# Antibody mutations against a GIY-YIG domain-containing protein

The target is a GIY-YIG domain-containing protein from Eubacteriales.

Target sequence: MDRARKKELLQQFKEMKPEMGVYMFKSINTNTVYLGCDKNIKATINGDRFKLNSKNHRCKKLQKDWNENKEENFEIKMVEVLPYDKDESKVDYSEDLKILLEICKDRFIEENVEEI

Starting antibody Fv, numbered sequentially along each chain: VH: EVQLVESGGGLVQPGGSLRLSCAASGFNISGMALNWVRQAPGKGLEWVGEIKKDGNDETTHYAESVKGRFTISRDDSKNSLYLQMNSLKTEDTAVYYCARGPRWFAGLRLSGGKGNPWGQGTTVTVSS VL: DIVMTQTPLSLSVTPGQPASISCKSSQSLLDDRGINLLNWVLQKPGQSPQRLIYEGSNRGSGVPDRFSGSGSGTDFTLKISRVEAEDVGVYYCMQDYDLLTFGQGTKLEIK

The two are predicted to dock like this:
């Protein structure tokens, strides 16, 4: 693959819509879950990992658990992926993401997992 | 804890009417598909109907044996499901259960939860 | 309508022995996400139904691990690794792929 073609393919990947939805940091040791939603789950998870490793995460309970029990005691994943609307003129998904987040929170309440 | 509690059963004459209620607690019914299922004495489980809501899109479906006589409704603000039964027949005699199904949002079928989806049941007896 | 067929319709089992119940559907219950929309339900004598297995193989909350579900598409199996006296009742398979339909039930008794 020549350099010009490789560069073109990388630009096409950059223009792809990132996965949006709900993500979690679930602690095995404390049976707690930190939930969030975003239009780019992968970037948000990576940013949260960076903040936790730098002892600068906004959720104090999550930060304490991370410091004491380390990353390997967490299940970190996408909980639900919200698909993009077929109508490409729809660009604001903030209300949909908020609703999906509340749905996901309710499932953990049923499982007796404490939200932090 | 997750609970579904049916009420409103009783003895009624053929041609009569009853309204069953199903009160949910420990979870929110908003967006869920909800079902009525019945069990005649000594028989297996029989589906009666479904009410499904995805956003503002609310649909109902009914077993052929009850179409035109039974109406399912819901009140999400009261976390409750209802079954209006009209023109009752002796073959409608059964224990009636409500059951929760999947949650629908933005065309997605999402899990309704790991908890038991079945209610406790309420008995309807149609006899002259 | 999706027809659900259970075999056997009756089981008599010595306590501590395994049991197995088969369920076949008239069409595939596999959805577009690869999830089997098949449930196993137990109704103990005098009680309301309780869900044992959802989505083919997932145990419901509080269901003992001696219960397991397997299979895919049209063929499903519920296994009880060691039957206990409290397991008596009628077992139904139920699809929730398109509305709800139930198998005929399998009555489990202790020998």
């Amino acid at each position: 693959m020549d350099r010009a073609r490789k560069k073109e393919l990388l630009q096409q990947f950059k223009e792809m819509k990132p996965e949006m939805g709900v993500y979690m940091f679930k602690s095995i040791n404390t049976n707690t879950v930190y939930l969030g939603c975003d239009k780019n789950i992968k970037a948000t998870i990576n940013g949260d990992r960076f903040k936790l490793n730098s002892k600068n995460h906004r959720c104090k309970k999550l930060q304490k658990d991370w410091n004491e029990n380390k990353e390997e005691n967490f299940e970190i994943k996408m909980v639900e992926v919200l698909p993009y609307d077929k109508d490409e003129s729809k660009v604001d998904y903030s209300e949909d993401l908020k609703i999906l987040l509340e749905i996901c929170k309710d499932r953990f309440i049923e499982e007796n997992v404490e939200e932090i | 804890e997750v609970q579904l509690v049916e009420s409103g059963g009783g003895l009624v004459q053929p041609g009569g009417s009853l309204r069953l209620s199903c009160a949910a607690s420990g979870f929110n019914i908003s967006g869920m598909a909800l079902n009525w299922v019945r069990q005649a004495p000594g028989k297996g489980l029989e589906w009666v109907g479904e009410i499904k809501k995805d956003g503002n899109d609310e649909t109902t479906h009914y077993a052929e044996s009850v179409k035109g006589r039974f109406t399912i409704s819901r009140d999400d603000s009261k976390n409750s499901l209802y079954l209006q039964m009209n023109s009752l027949k002796t073959e409608d005699t059964a224990v009636y259960y409500c059951a929760r199904g999947p949650r629908w949002f933005a065309g997605l079928r999402l899990s309704g939860g790991k908890g038991n989806p079945w209610g406790q049941g309420t008995t309807v007896t149609v006899s002259s | 309508d999706i027809v659900m067929t259970q075999t056997p319709l009756s089981l008599s089992v010595t306590p501590g022995q395994p049991a197995s119940i088969s369920c076949k559907s008239s069409q595939s219950l596999l959805d577009d996400r690869g999830i089997n929309l098949l449930n196993w339900v137990l109704q103990k004598p005098g009680q309301s139904p309780q869900r044992l297995i959802y989505e083919g193989s997932n145990r419901g909350s509080g269901v003992p691990d001696r219960f397991s579900g397997s299979g895919s598409g049209t063929d499903f199996t519920l296994k009880i690794s060691r039957v206990e006296a409290e397991d008596v009742g009628v077992y139904y398979c139920m699809q929730d792929y398109d509305l709800l339909t139930f198998g005929q039930g399998t009555k489990l008794e202790i020998k």

All structures and binding outcomes here come from computation, and none from experiment.

## CDR-H3 along the target helix

What do VH Leu110Ile and VL Ile35Tyr do?

Result: Predicted binding is essentially unchanged, so the starting design remains the baseline. Like leucine, isoleucine rests against target Glu80, Leu100 and Ile103, suggesting that either aliphatic side chain fits. VL position 35, in CDR-L1, makes no lasting contact with either residue in place.

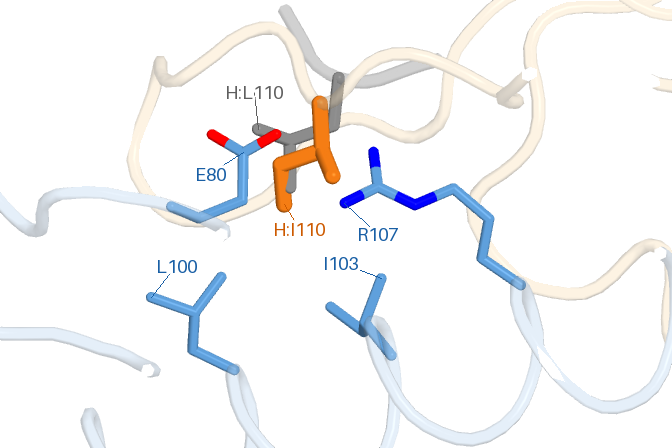
VH Leu110Ile (old side chain gray, new orange) beside target Glu80, Leu100 and Ile103 (blue). These views use one predicted model apiece and draw its polar contacts as dashes; the text counts only contacts that most of the models share.

How do VH Gly113Ser and Gly115Arg fare?

Result: Predicted binding is improved, and this mutant becomes the baseline. Both glycines only graze target Glu110. The serine hydrogen-bonds to target Glu110 and Glu111, while the arginine lies against that same Glu110 and bonds to its backbone. VH Ser111 and Lys114 also gain hydrogen bonds, so the new donors may help settle the loop on this acidic surface.

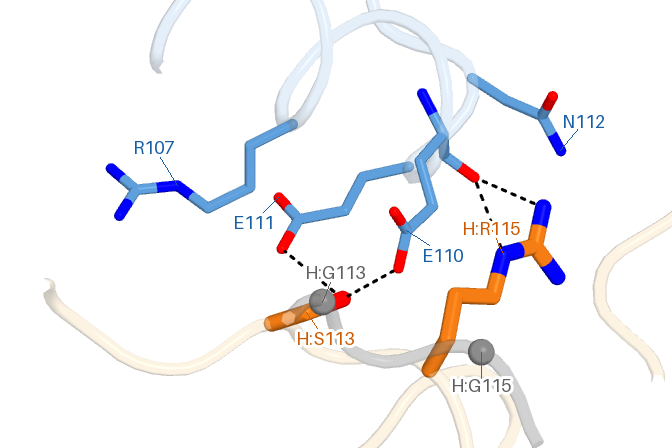
VH Gly113Ser and Gly115Arg near target Glu110 and Glu111.

What follows from VH Arg100Phe with Leu108Ile?

Result: The pair is predicted to destabilize the complex and is dropped. Phenylalanine loses the salt bridge to target Glu110, and VH Ser113 loses its hydrogen bond there. Isoleucine keeps leucine's contact with target Pro83. Neither mutation can be blamed alone.

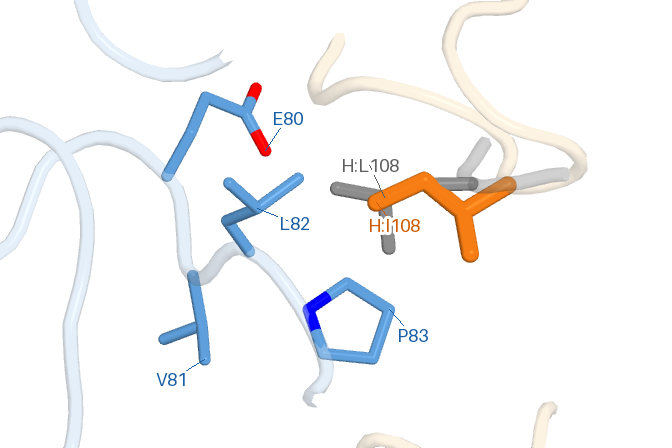
VH Leu108Ile beside target Leu82 and Pro83.

And VH Arg100Gly with Gly112Pro?

Result: These are predicted to stabilize the complex, and both join the baseline. Glycine also gives up the bridge to target Glu110, but VH Arg103 now forms one, and VH Phe27 meets the same glutamate. Proline, like the glycine it replaces, only skims target Arg107 and Glu111, so any benefit from it may come from stiffening the loop.

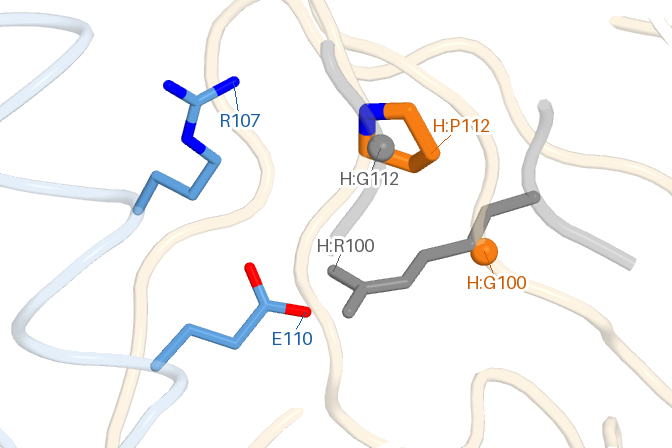
VH Arg100Gly and Gly112Pro with target Arg107 and Glu110.

## The middle of CDR-H3

What happens with VH Leu108Asp and Leu110Tyr?

Result: Predicted binding is sharply reduced, and the baseline stands. The leucines cover target Pro83 and the patch formed by target Glu80, Leu100 and Ile103. The mutant cannot be placed reliably, but a negative charge and a bulky ring may suit these largely nonpolar contacts poorly.

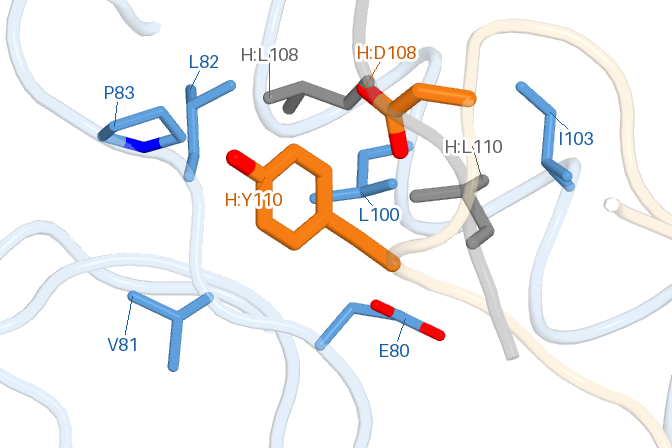
VH Leu108Asp and Leu110Tyr overlaid on the baseline pose, near target Pro83, Leu100 and Ile103.

How does VH Arg103Phe with Leu108Arg compare?

Result: It is predicted to destabilize the complex greatly and is set aside. In the baseline, VH Arg103 lies on target Ile103 and pairs with target Glu110, a salt bridge phenylalanine cannot make. The other mutation puts a charge where leucine meets target Pro83. No dependable pose shows which matters more.

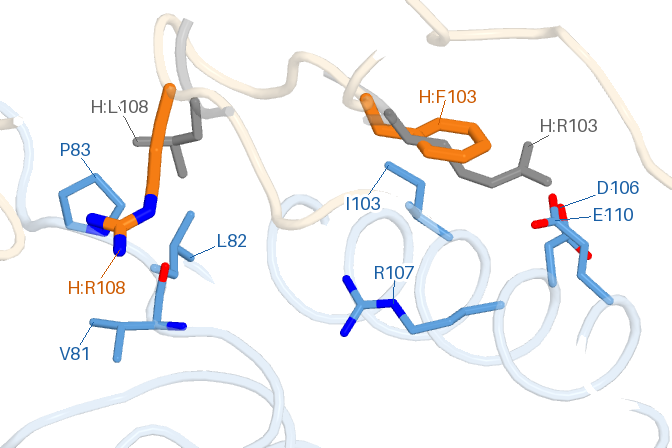
VH Arg103Phe and Leu108Arg with target Pro83, Ile103 and Glu110.

What about VH Arg103Asn, Ser111Ala and Pro112Ala together?

Result: Predicted binding is much reduced, and none is kept. Asparagine lacks the charge that pairs with target Glu110, alanine lacks the hydroxyl that bonds to target Glu80, and removing proline may loosen the loop. The new contacts are uncertain.

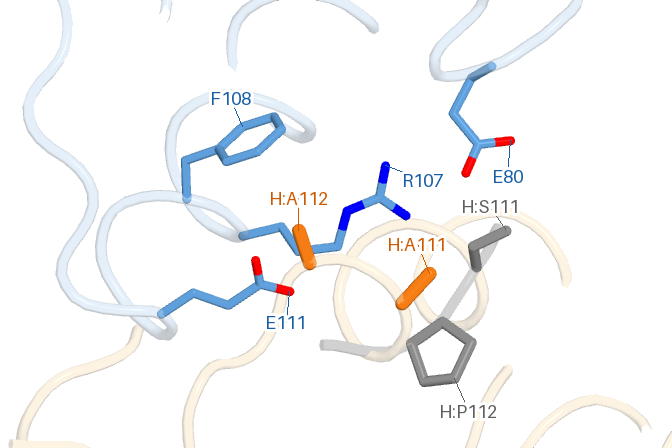
VH Ser111Ala and Pro112Ala overlaid on the baseline pose, near target Glu80 and Arg107.

What is the effect of VH Leu110Gly and VL Arg33Lys?

Result: The mutant is predicted to destabilize the complex severely and is discarded. It has no trustworthy pose. Glycine removes the side chain that covers target Glu80, Leu100 and Ile103, a likelier cause than the conservative swap at VL Arg33, which has no steady partner on the target.

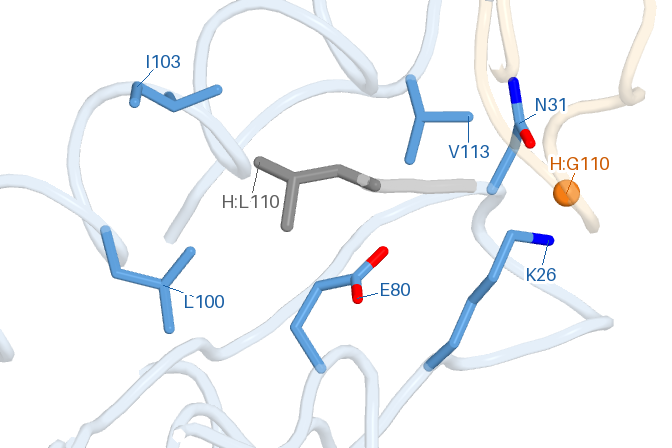
VH Leu110Gly overlaid on the baseline pose, by target Glu80, Leu100 and Ile103.

Where do VH Phe105Met and Pro112Ala lead?

Result: Predicted binding is greatly reduced, so the baseline holds. VH Phe105 spans target Asp96, Ile99, Leu100 and Ile103, and flexible methionine may be a poor substitute for its broad ring. Losing the proline could also matter despite its light contact, and the mutant's placement is unresolved.

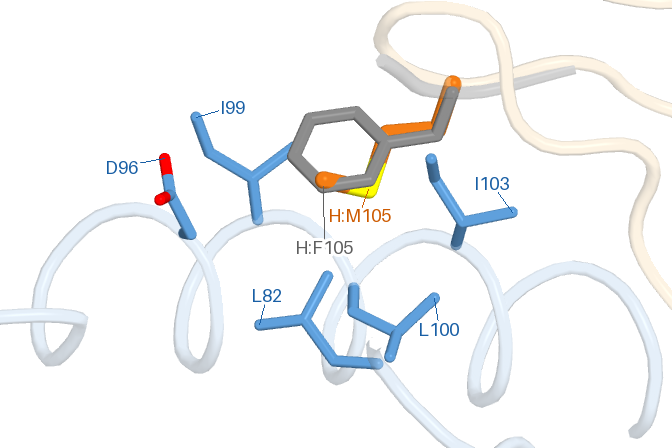
VH Phe105Met among target Asp96, Ile99, Leu100 and Ile103.

What comes of VH Phe27Tyr with Leu110Lys?

Result: Both are dropped, as predicted binding is strongly reduced. The antibody adopts a different pose, and position 27 in CDR-H1 loses its contact with target Glu110. Of leucine's three target partners, lysine keeps only Ile103, plausibly because a charged tip fits badly on a mostly hydrophobic patch.

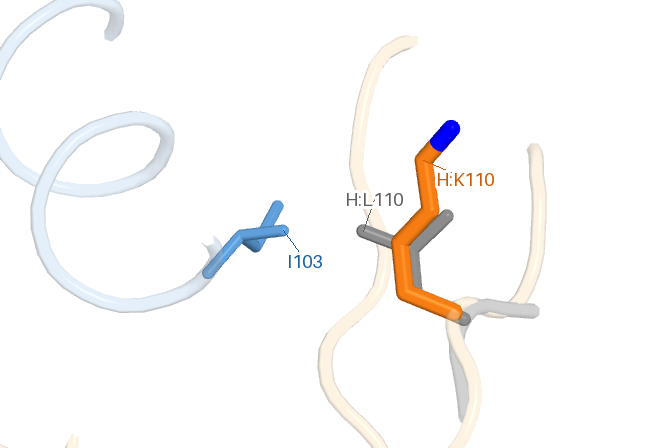
VH Leu110Lys near target Ile103, with the baseline overlaid on the mutant's pose.

## The later part of CDR-H3

How do VH Ser111Tyr and Arg115Gly perform?

Result: They are predicted to destabilize the complex markedly and are not retained. The small serine hydrogen-bonds to target Glu80 and Arg107, where a ring may not fit, and glycine cannot replace arginine's packing and salt bridge with target Glu110. Without a reliable pose, both explanations are tentative.

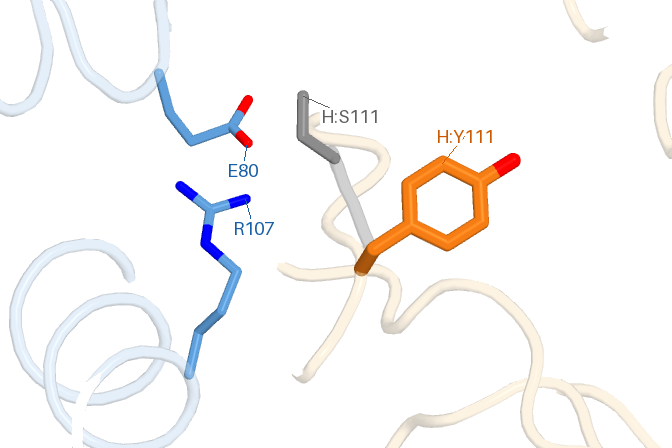
VH Ser111Tyr overlaid on the baseline pose, near target Glu80 and Arg107.

What if the mutations are VH Ser111Glu and Ser113Tyr?

Result: Predicted binding is steeply reduced, and both serines stay. The mutant's pose is uncertain, but the new glutamate could repel target Glu80, serine's former partner. Tyrosine may crowd the spot where VH Ser113 meets target Glu110 and Glu111.

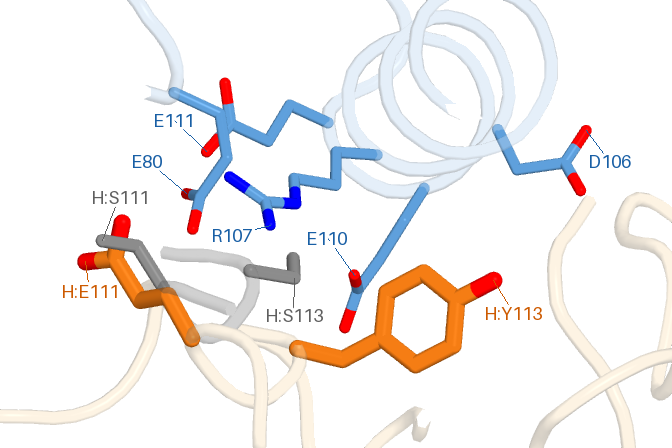
VH Ser111Glu and Ser113Tyr with target Glu80, Glu110 and Glu111.

What does VH Leu110Ile do alongside Ser113His?

Result: This pair is predicted to destabilize the complex strongly and is left behind. Isoleucine preserves leucine's contacts and is tolerated in the first mutant, which points toward histidine. That residue contacts target Arg107 and Ile109 instead of the two glutamates. VH Ser111 loses its backbone hydrogen bond to target Glu80, and a new salt bridge there from VL Arg33 apparently does not compensate.

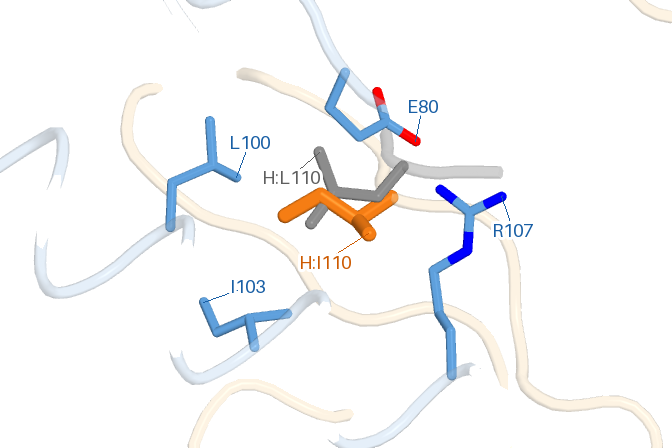
VH Leu110Ile with target Glu80, Leu100, Ile103 and Arg107.

## Across the heavy-chain loops

What do VH Asn28Thr, Gly31Tyr and Gly100Arg change?

Result: Predicted binding is improved, and all three enter the baseline. In CDR-H1, tyrosine reaches target Ile99 and Ile103, hydrophobic surface that glycine does not engage, while position 28 still only brushes target Asp106. Arginine restores its salt bridge to target Glu110. These gains seem to outweigh several losses, including the contact between VH Leu108 and target Pro83, though no single mutation can take the credit.

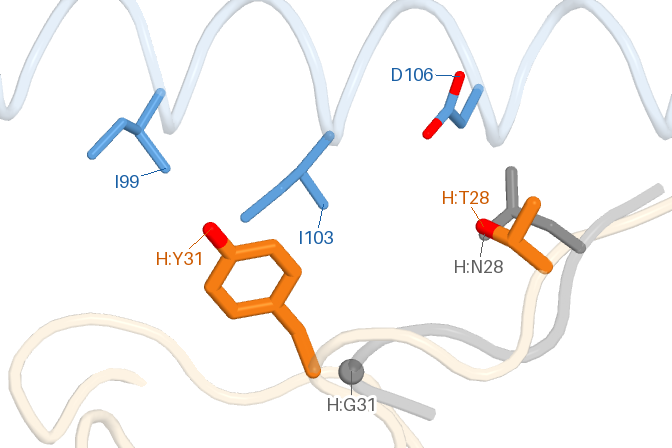
VH Gly31Tyr and Asn28Thr near target Ile99, Ile103 and Asp106.

How does the complex respond to VH Lys114Tyr and Arg115Thr?

Result: Predicted binding is heavily reduced, and the baseline is kept. Lysine lies against target Glu111 and hydrogen-bonds to it through the backbone, while arginine bonds to the backbone of target Glu110. Neither replacement holds a contact, and VH Ser111 loses a hydrogen bond to target Glu80. Removing two positive charges beside acidic residues may contribute.

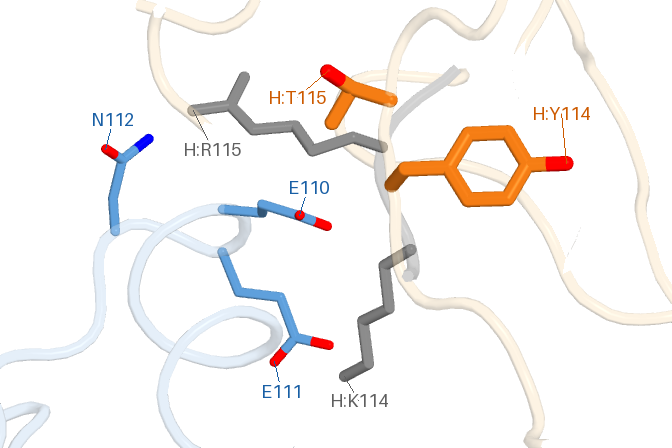
VH Lys114Tyr and Arg115Thr beside target Glu110 and Glu111.

What about VH Glu58Ile with Arg115Ser?

Result: Predicted binding is about unchanged, and neither is adopted. Position 58, in CDR-H2, has no stable contact before or after. Serine gives up arginine's hydrogen bond and merely grazes target Glu110 and Glu111. This suggests that VH Arg115 is dispensable here and that the previous loss owes more to VH Lys114Tyr.

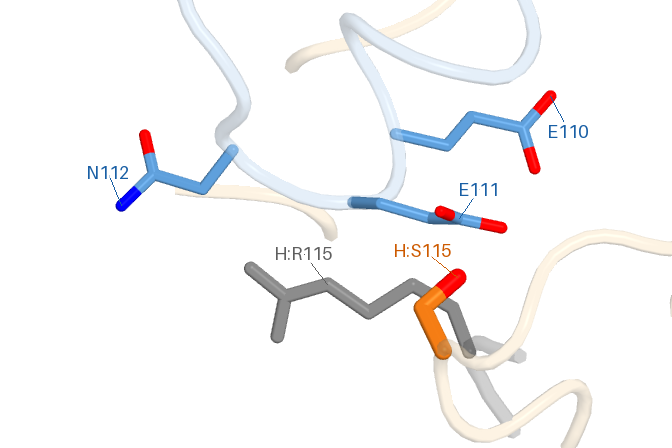
VH Arg115Ser near target Glu110, Glu111 and Asn112.

How do VH Ser111Leu and Ser113Arg turn out?

Result: They are predicted to destabilize the complex greatly and are rejected. Leucine loses serine's hydrogen bonds to target Glu80 and scarcely reaches target Arg107. The new arginine, replacing a serine with only light contacts, sits close to that same Arg107 and probably repels it.

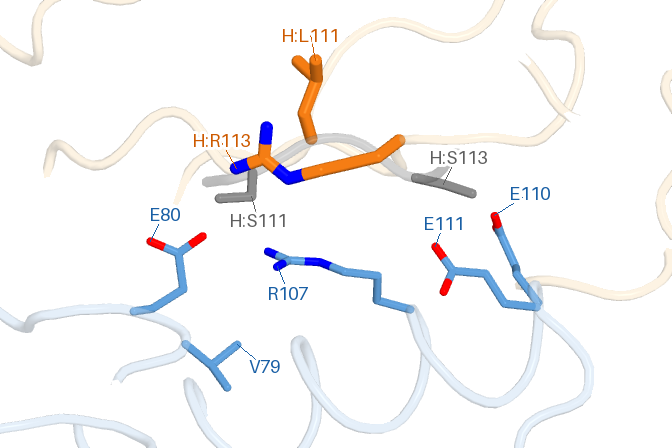
VH Ser111Leu and Ser113Arg with target Glu80 and Arg107.

## The whole interface

The best design carries VH Asn28Thr, Gly31Tyr, Gly112Pro, Gly113Ser and Gly115Arg. Its predicted binding is greatly improved over the start, and its interface is modelled with moderate confidence.

Final sequence: VH: EVQLVESGGGLVQPGGSLRLSCAASGFTISYMALNWVRQAPGKGLEWVGEIKKDGNDETTHYAESVKGRFTISRDDSKNSLYLQMNSLKTEDTAVYYCARGPRWFAGLRLSPSKRNPWGQGTTVTVSS VL: DIVMTQTPLSLSVTPGQPASISCKSSQSLLDDRGINLLNWVLQKPGQSPQRLIYEGSNRGSGVPDRFSGSGSGTDFTLKISRVEAEDVGVYYCMQDYDLLTFGQGTKLEIK

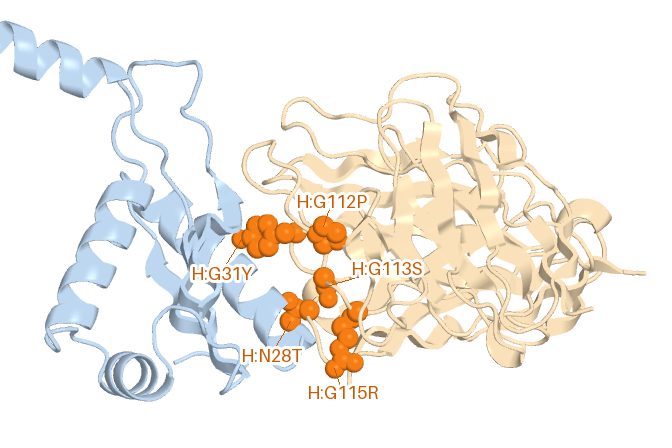
The final complex, with the target pale blue, the antibody pale orange and side chains that differ from the start as orange spheres.

The predictions favor hydrophobic cover for target Ile99, Leu100 and Ile103, supplied by aromatic rings at VH 31 and 105 and by leucine, or probably isoleucine, at VH 110. At the acidic end of the helix, they favor arginines at VH 100 and 103 facing target Glu110, and lysine at VH 114 beside target Glu111. VH 100 and 115 can do without arginine in some settings.

Between these contacts, the preferred loop has serine at VH 111 to hydrogen-bond with target Glu80, proline at VH 112 and another small serine at VH 113. The predictions argue against glycine or a charge at VH 110, charges at VH 108, and bulky or charged residues at VH 111 and 113. Each preference is an inference, since every mutant combines several mutations.